# Shaping a minibinder against a SpoIIAA-like protein

A tryptophan in a loop marked one edge of the site on the target, a SpoIIAA-like protein from Pontibacter. Nearby lay a lysine and a helix rich in isoleucines, facing two helices of a 92-residue minibinder. All structures and outcomes here were predicted by computation, and none was measured.

Target sequence: MGHLETAQTLVAVFIADYLTVNLAADQKYLEARWSRPVNSEEFRQGWEAITHKISEHSAELLLLDFRLTSTPSITDQNWLVERVMAANKNTPLRRSARLFSKDILQNIIHEIVTDKIELFPYGYQVFWAEASAKQWLFED

Starting binder: MEEREEEEEEEEEKEELFYLILDELSDFFNYLFDNDLDDEERRGLVRAFKEALFIARERIKSMTAEEVRERLPELIVDAIREVLRLFEEEQR

Structure prediction before any mutation:
């Protein structure tokens, strides 16, 4: 209750019709919200933007909201594994929360992708409610 | 060649049949997921479904398309049982 009463000042740092990345600089917090299904070009461009904004703003806390988007192709999954592994070599992140719908395929593909990445140098958890994800991200 | 084309047709049929298993498991997933589970239980459920589907796919590799087709109800029941077994292990 008390931590939810603290207003976050969110500023959009990337805007596309398929993805918005917002920053709360005082909390070193980024949220990336995918707003619709995407094609391969949009998928890759969006993930490039996310990884760049994490580094650019020294973000420590990340919320990735996938509830409204589609699952990527196998080729794009493999691209993502490599891109995230490269980013993880030098990342400011301490915690990353992933927010999913209850679509079985989305959840399973996510598990496959994370298994291929093998090691996250930060806390990593999946959630299905935004309140739970934020509670975990901001806990002491 | 004709042998290669025949193998491709059989693998396509087996893939279609596997999606029927996935369809049935998707309804089961949503049913279990909507129960009064916390997030850790839900994470375990996702892992159980992933493993059960992997086991089903591995089992299908050693079968002909005809065998899969004829035994499809058994394969679905076995996958459901495997989810329940794996999920119970996650809760220990």

Each candidate added a mutation to the best design so far, the incumbent, and was compared with it. Every residue mentioned with a number of 74 or above is the target's; the rest are the binder's.

## The first helix and the Lys102 loop

The first candidate, F33L, replaced a phenylalanine resting against Lys102 and Trp128. It was predicted to destabilize the complex. The ring may have offered a broad surface that leucine lacked, but the candidate could not be placed on the target with confidence, leaving its contacts unknown.

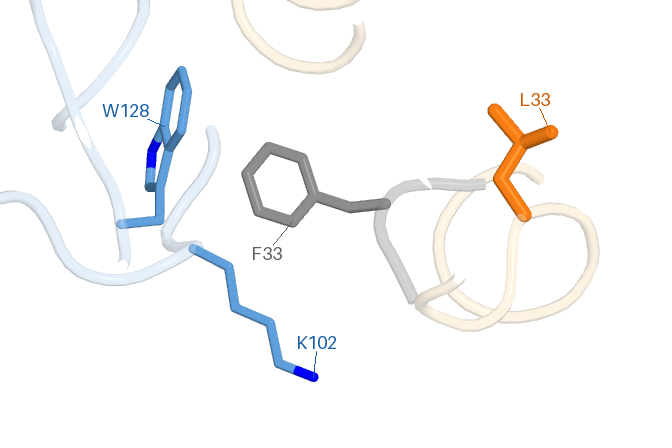
F33L, overlaid on the earlier design's pose near Lys102 and Trp128, with the old side chain gray, the new one orange and target residues blue. Here and below, any dashes link polar atoms that lie close in one sampled model; the description keeps to bonds found in a majority of the models.

N30Q lengthened an asparagine that only grazed Lys102. The predicted gain was large, and this candidate became the incumbent. Gln30 hydrogen-bonded to the backbone of Lys102 and Ile104 and lay against the Ile104 side chain. One extra methylene apparently brought the amide within reach of the target's main chain.

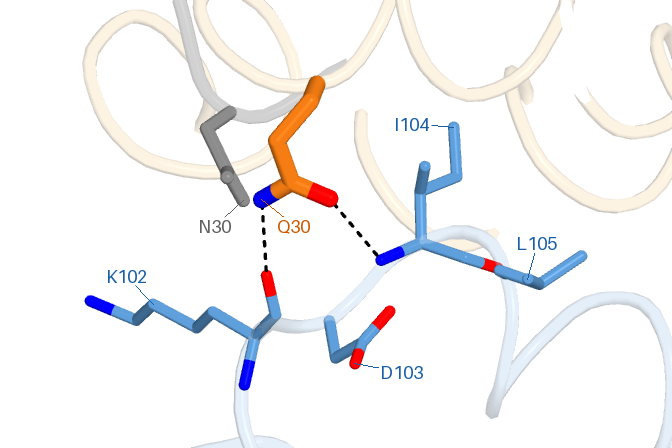
N30Q beside target residues Lys102 to Leu105.

Q30E exchanged that hydrogen-bonding amide for a carboxylate, and was predicted to be very harmful. Glu30 made neither backbone bond and merely brushed Lys102. Glutamate has the same reach but cannot donate a hydrogen bond, and its charge is costly to bury; either could explain the loss.

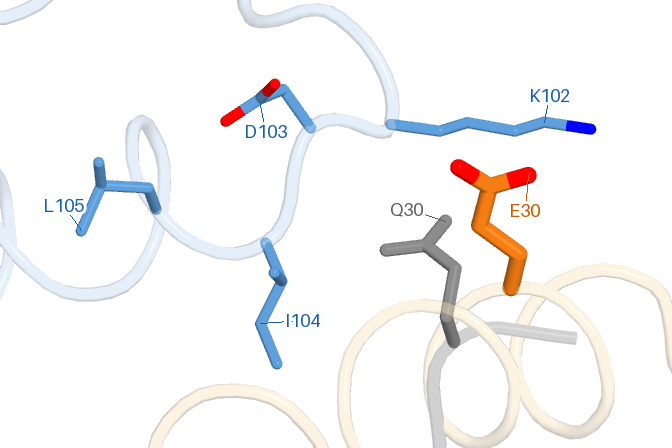
Q30E with Lys102, Asp103, Ile104 and Leu105.

F29L shrank a phenylalanine that now had only glancing contact with Ile104. A predicted loss followed, and Phe29 stayed. Leu29 did pack against Ile104, and Lys50 gained contact with Ile108, so the contacts did not explain the result.

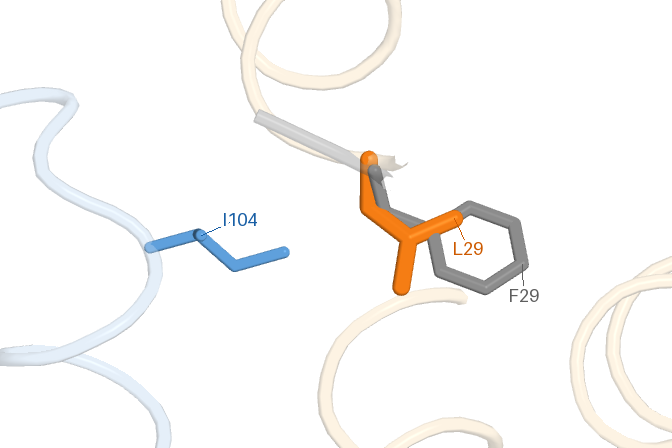
F29L next to Ile104.

F33Y added a hydroxyl to a ring that by then touched Lys102, Asp103, Ile104, Asn107 and Trp128. This was predicted to destabilize the complex. Tyr33 kept all those neighbors except Asp103 and hydrogen-bonded to Asn107 and Trp128. Perhaps the new bonds did not repay the cost of stripping water from the hydroxyl.

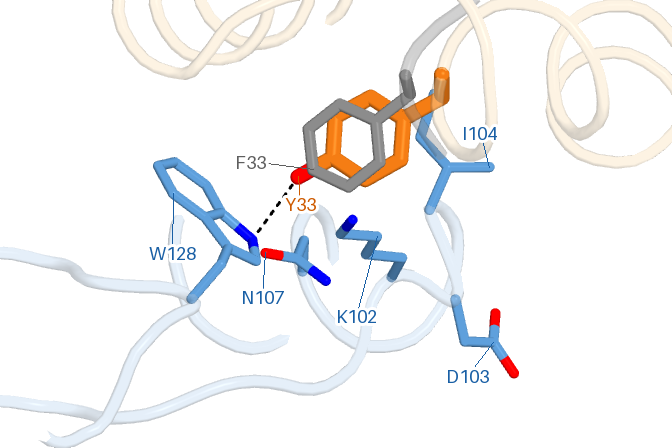
F33Y among Lys102, Ile104, Asn107 and Trp128.

## The second helix and its neighbors

R42F replaced an arginine that leaned on Trp128 and Lys102, close to the lysine's own positive charge. It was predicted to stabilize the complex and was carried forward with N30Q. Phe42 contacted Lys102, Ile104, Asn107 and Trp128, probably relieving repulsion while filling the space between them. The binder also shifted: Phe33 lost its contacts with Lys102, Ile104 and Asn107, while Tyr19 reached Ile74, Gln77 and Ile109.

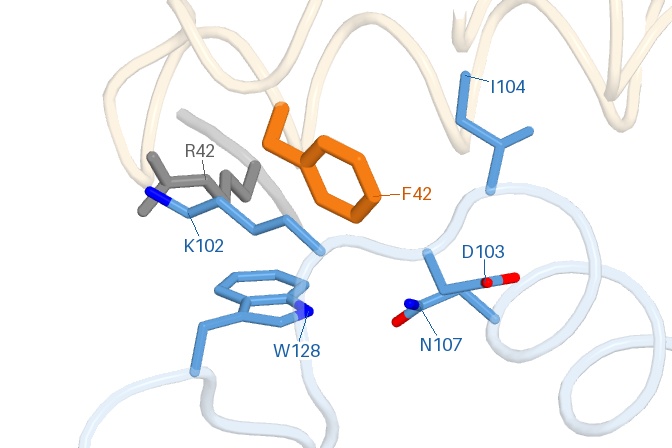
R42F with Lys102, Ile104, Asn107 and Trp128.

L53V shortened a leucine at the fringe of Ile108. The mutation was predicted to be harmless but offered no advantage, so Leu53 remained. Val53 had no consistent target contact, suggesting that the leucine's light touch had contributed little.

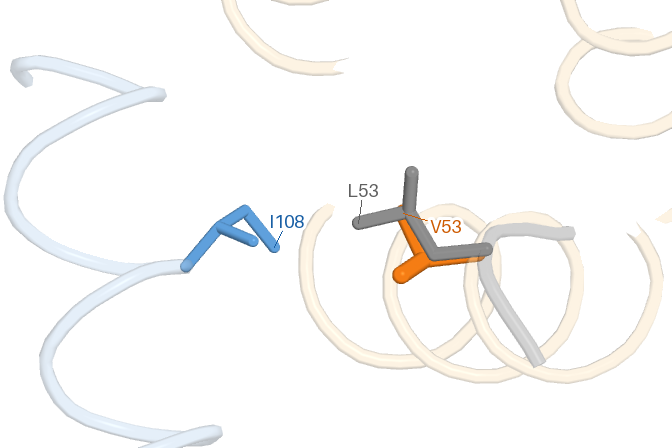
L53V near Ile108.

Q30W put an indole in place of the glutamine bonded to the backbone of Lys102 and Ile104. The predicted loss was large. Trp30 scarcely met Ile104 and made neither bond. Asparagine, glutamate and tryptophan had all fared much worse than glutamine, implying that both reach and amide chemistry mattered.

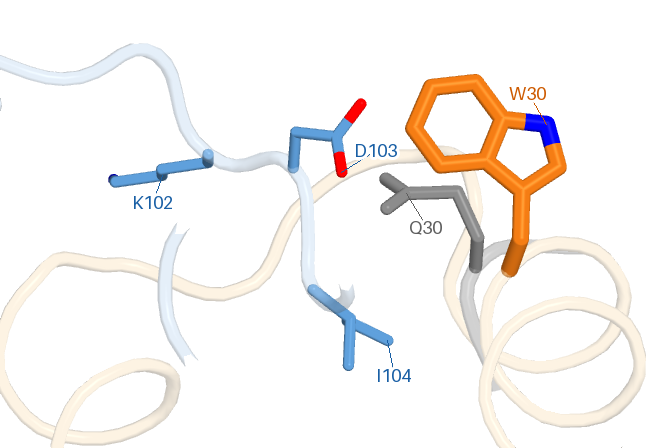
Q30W beside Lys102, Asp103 and Ile104.

K50W removed a lysine that formed salt bridges with Glu111 and Asp115. Predicted stability was essentially unchanged, and the incumbent stood. Trp50 lay across Glu111, Ile112 and Asp115, so added packing may have offset the lost charge pairs, which are often worth little when exposed to water.

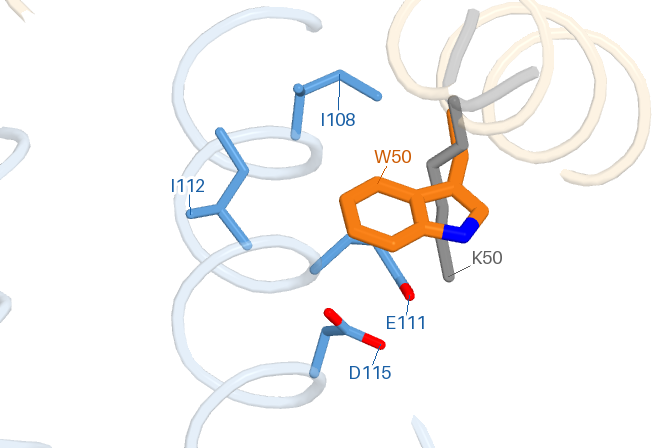
K50W with Ile108, Glu111, Ile112 and Asp115.

## Around Ile104 and Trp128

F29L was tried again, now with Phe42 present and Phe29 still only skimming Ile104. This time it was predicted to be helpful, and it joined the incumbent. Leu29 packed against Ile104 as before, while Val46 gained contact with Asn107 and Lys50 with Ile108 and Asp115. The two backgrounds differed only by R42F, so the shifted pose may have suited the smaller side chain. A mutation's value could depend on the rest of the design.

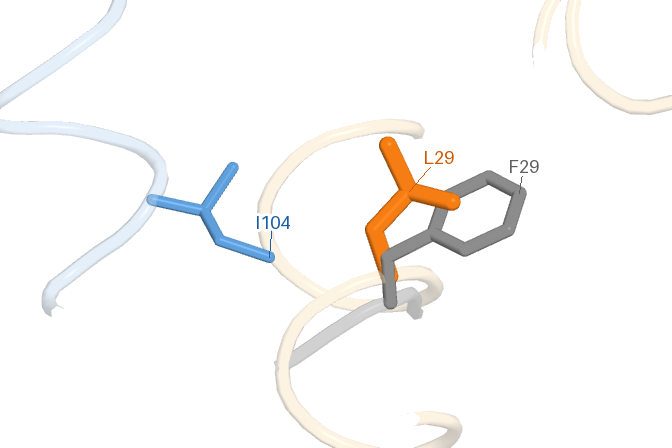
F29L beside Ile104.

R43A truncated an arginine that hydrogen-bonded to the backbone of Val126 and rested on Trp128. The prediction was neutral, and Arg43 was retained. Ala43 lost the bond but still touched Trp128, suggesting that the long, flexible side chain had added little overall.

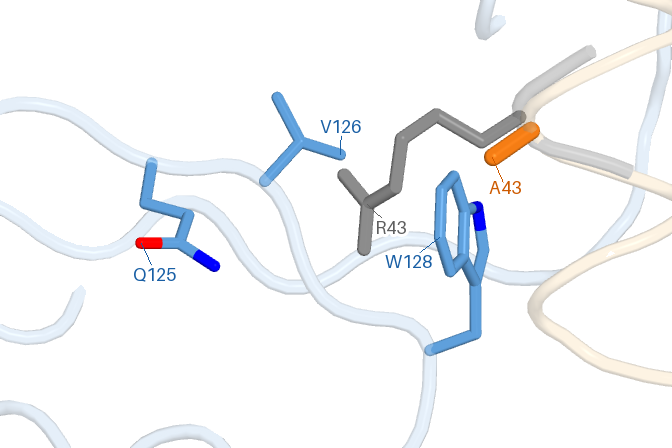
R43A with Gln125, Val126 and Trp128.

## The isoleucine face and the periphery

L22Q made a polar residue of the leucine seated on Ile108 and Ile109. It was predicted to destabilize the complex greatly. Gln22 made only faint contact with Leu105, Ile109 and Ile112, nonpolar side chains that presumably offered its amide nothing in exchange for water.

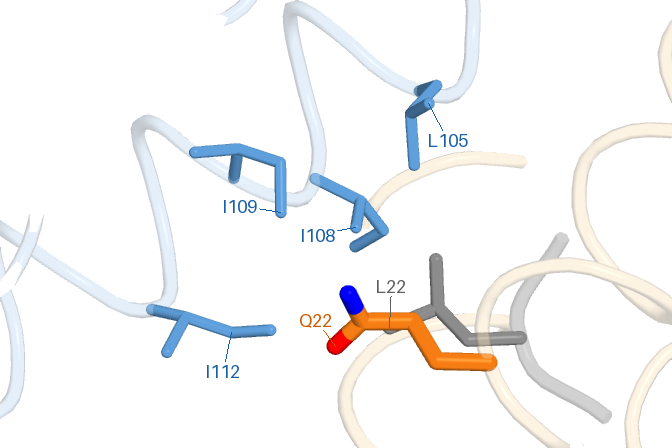
L22Q facing Leu105, Ile108, Ile109 and Ile112.

E9A altered a glutamate with no stable contact to the target. Neither a gain nor a loss was predicted, and it was not adopted. Ala9 likewise stayed clear of the interface, which probably explained the indifference.

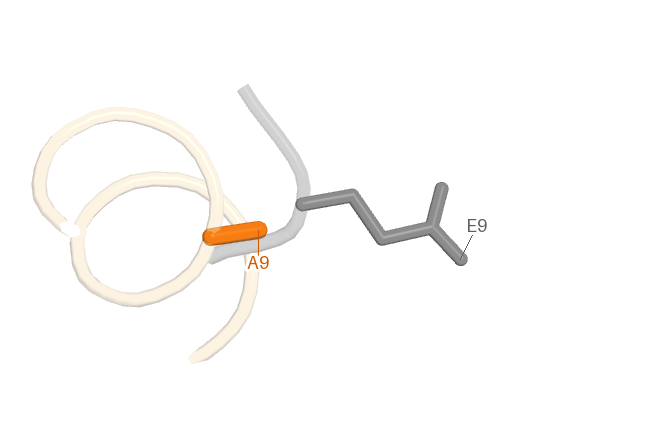
E9A, with no target residue close enough to be drawn.

L53E introduced a charge where leucine now packed against Ile108. A large predicted loss resulted. Glu53 just grazed Ile112, and Leu22 came away from Ile108 and Ile109. Since valine had been tolerated earlier without any contact, the likelier problem was a carboxylate disturbing this nonpolar patch.

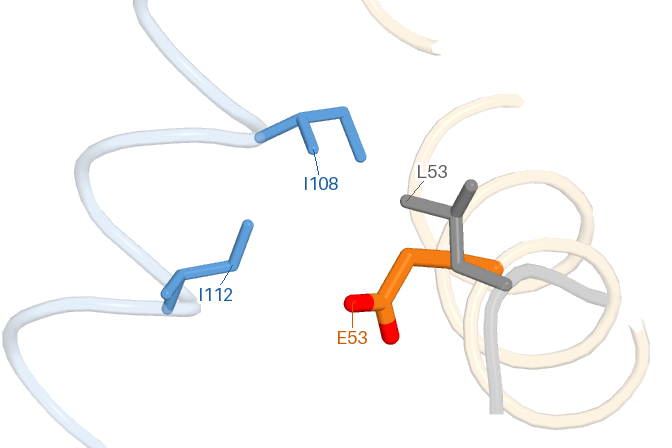
L53E near Ile108 and Ile112.

L22F enlarged the leucine resting on Ile108 and Ile109, and was predicted to be strongly harmful. Phe22 kept both contacts and added Leu105, but Leu53 lost Ile108. The rigid ring may have crowded the helices. Taken with L22Q, this suggested that the position needed the right shape as well as hydrophobicity.

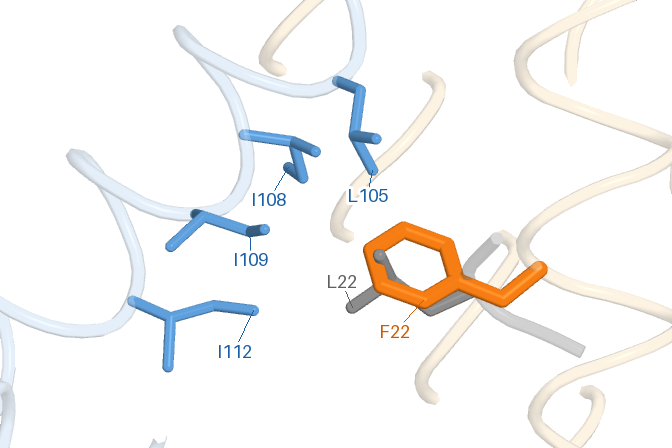
L22F with Leu105, Ile108, Ile109 and Ile112.

## Between Lys102 and Trp128

F42L removed the ring that spanned Lys102, Ile104, Asn107 and Trp128. The complex was predicted to be much less stable. Leu42 reached only Lys102 and Trp128, as arginine had, and the salt bridge from Asp39 to Lys102 disappeared. Being uncharged was apparently not enough; the ring's reach to Ile104 and Asn107 seemed to matter too.

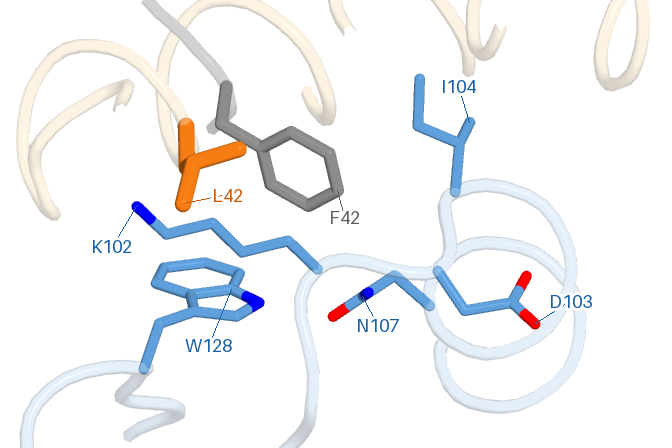
F42L among Lys102, Ile104, Asn107 and Trp128.

D39I replaced the aspartate that paired with Lys102 and lay against Trp128. It brought a large predicted loss. Ile39 could form no salt bridge and hardly touched Trp128, so it probably gave up a useful charge pair without gaining any packing.

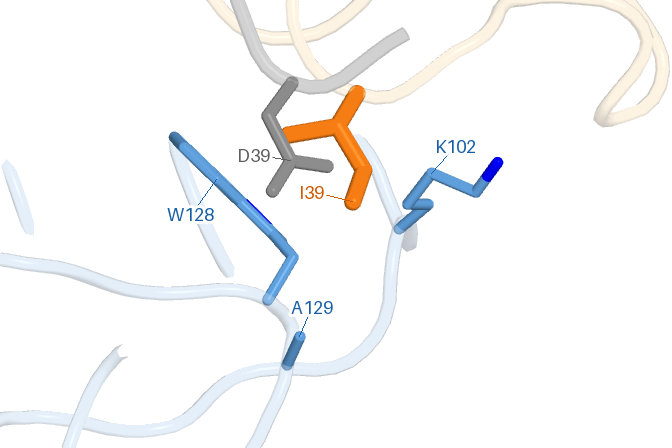
D39I with Lys102, Trp128 and Ala129.

## What the predictions favor

The best design carried F29L/N30Q/R42F. It was predicted to form a far more stable complex than the starting binder, and its interface was modelled with confidence.

Final binder: MEEREEEEEEEEEKEELFYLILDELSDFLQYLFDNDLDDEEFRGLVRAFKEALFIARERIKSMTAEEVRERLPELIVDAIREVLRLFEEEQR

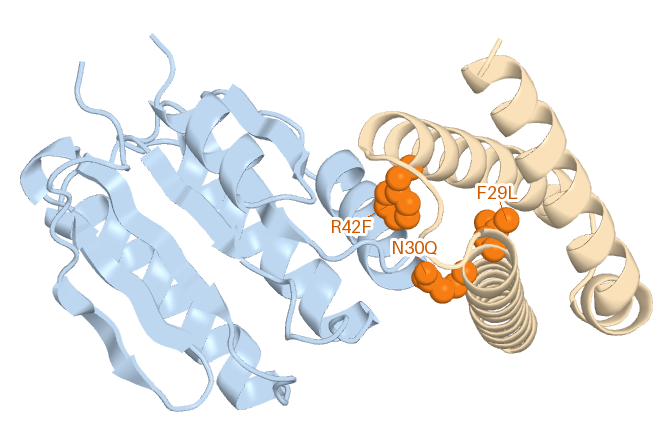
The final complex, with the target pale blue, the binder pale orange and side chains that differ from the start as orange spheres.

Around the target's Lys102 and Ile104, the predictions favored glutamine at binder position 30 to bond with the backbone, phenylalanine at 42 to span the gap to Trp128, and aspartate at 39 to pair with the lysine. Leucine was preferred at 29 only once Phe42 was present. Before that change, phenylalanine at 33 fared better than leucine or tyrosine.

Along Ile108 and Ile109, the predictions favored leucine at 22 and a nonpolar residue at 53. Leu45 and Phe49 also covered Ile104 but were never varied. Positions 9, 43 and 50 each tolerated the one substitution tried, even where a hydrogen bond or salt bridges were lost.

The features predicted to be worth avoiding were polar or charged groups against the isoleucine face, a bulky ring at 22, a charge or indole at 30, arginine or leucine at 42, and loss of the acid at 39.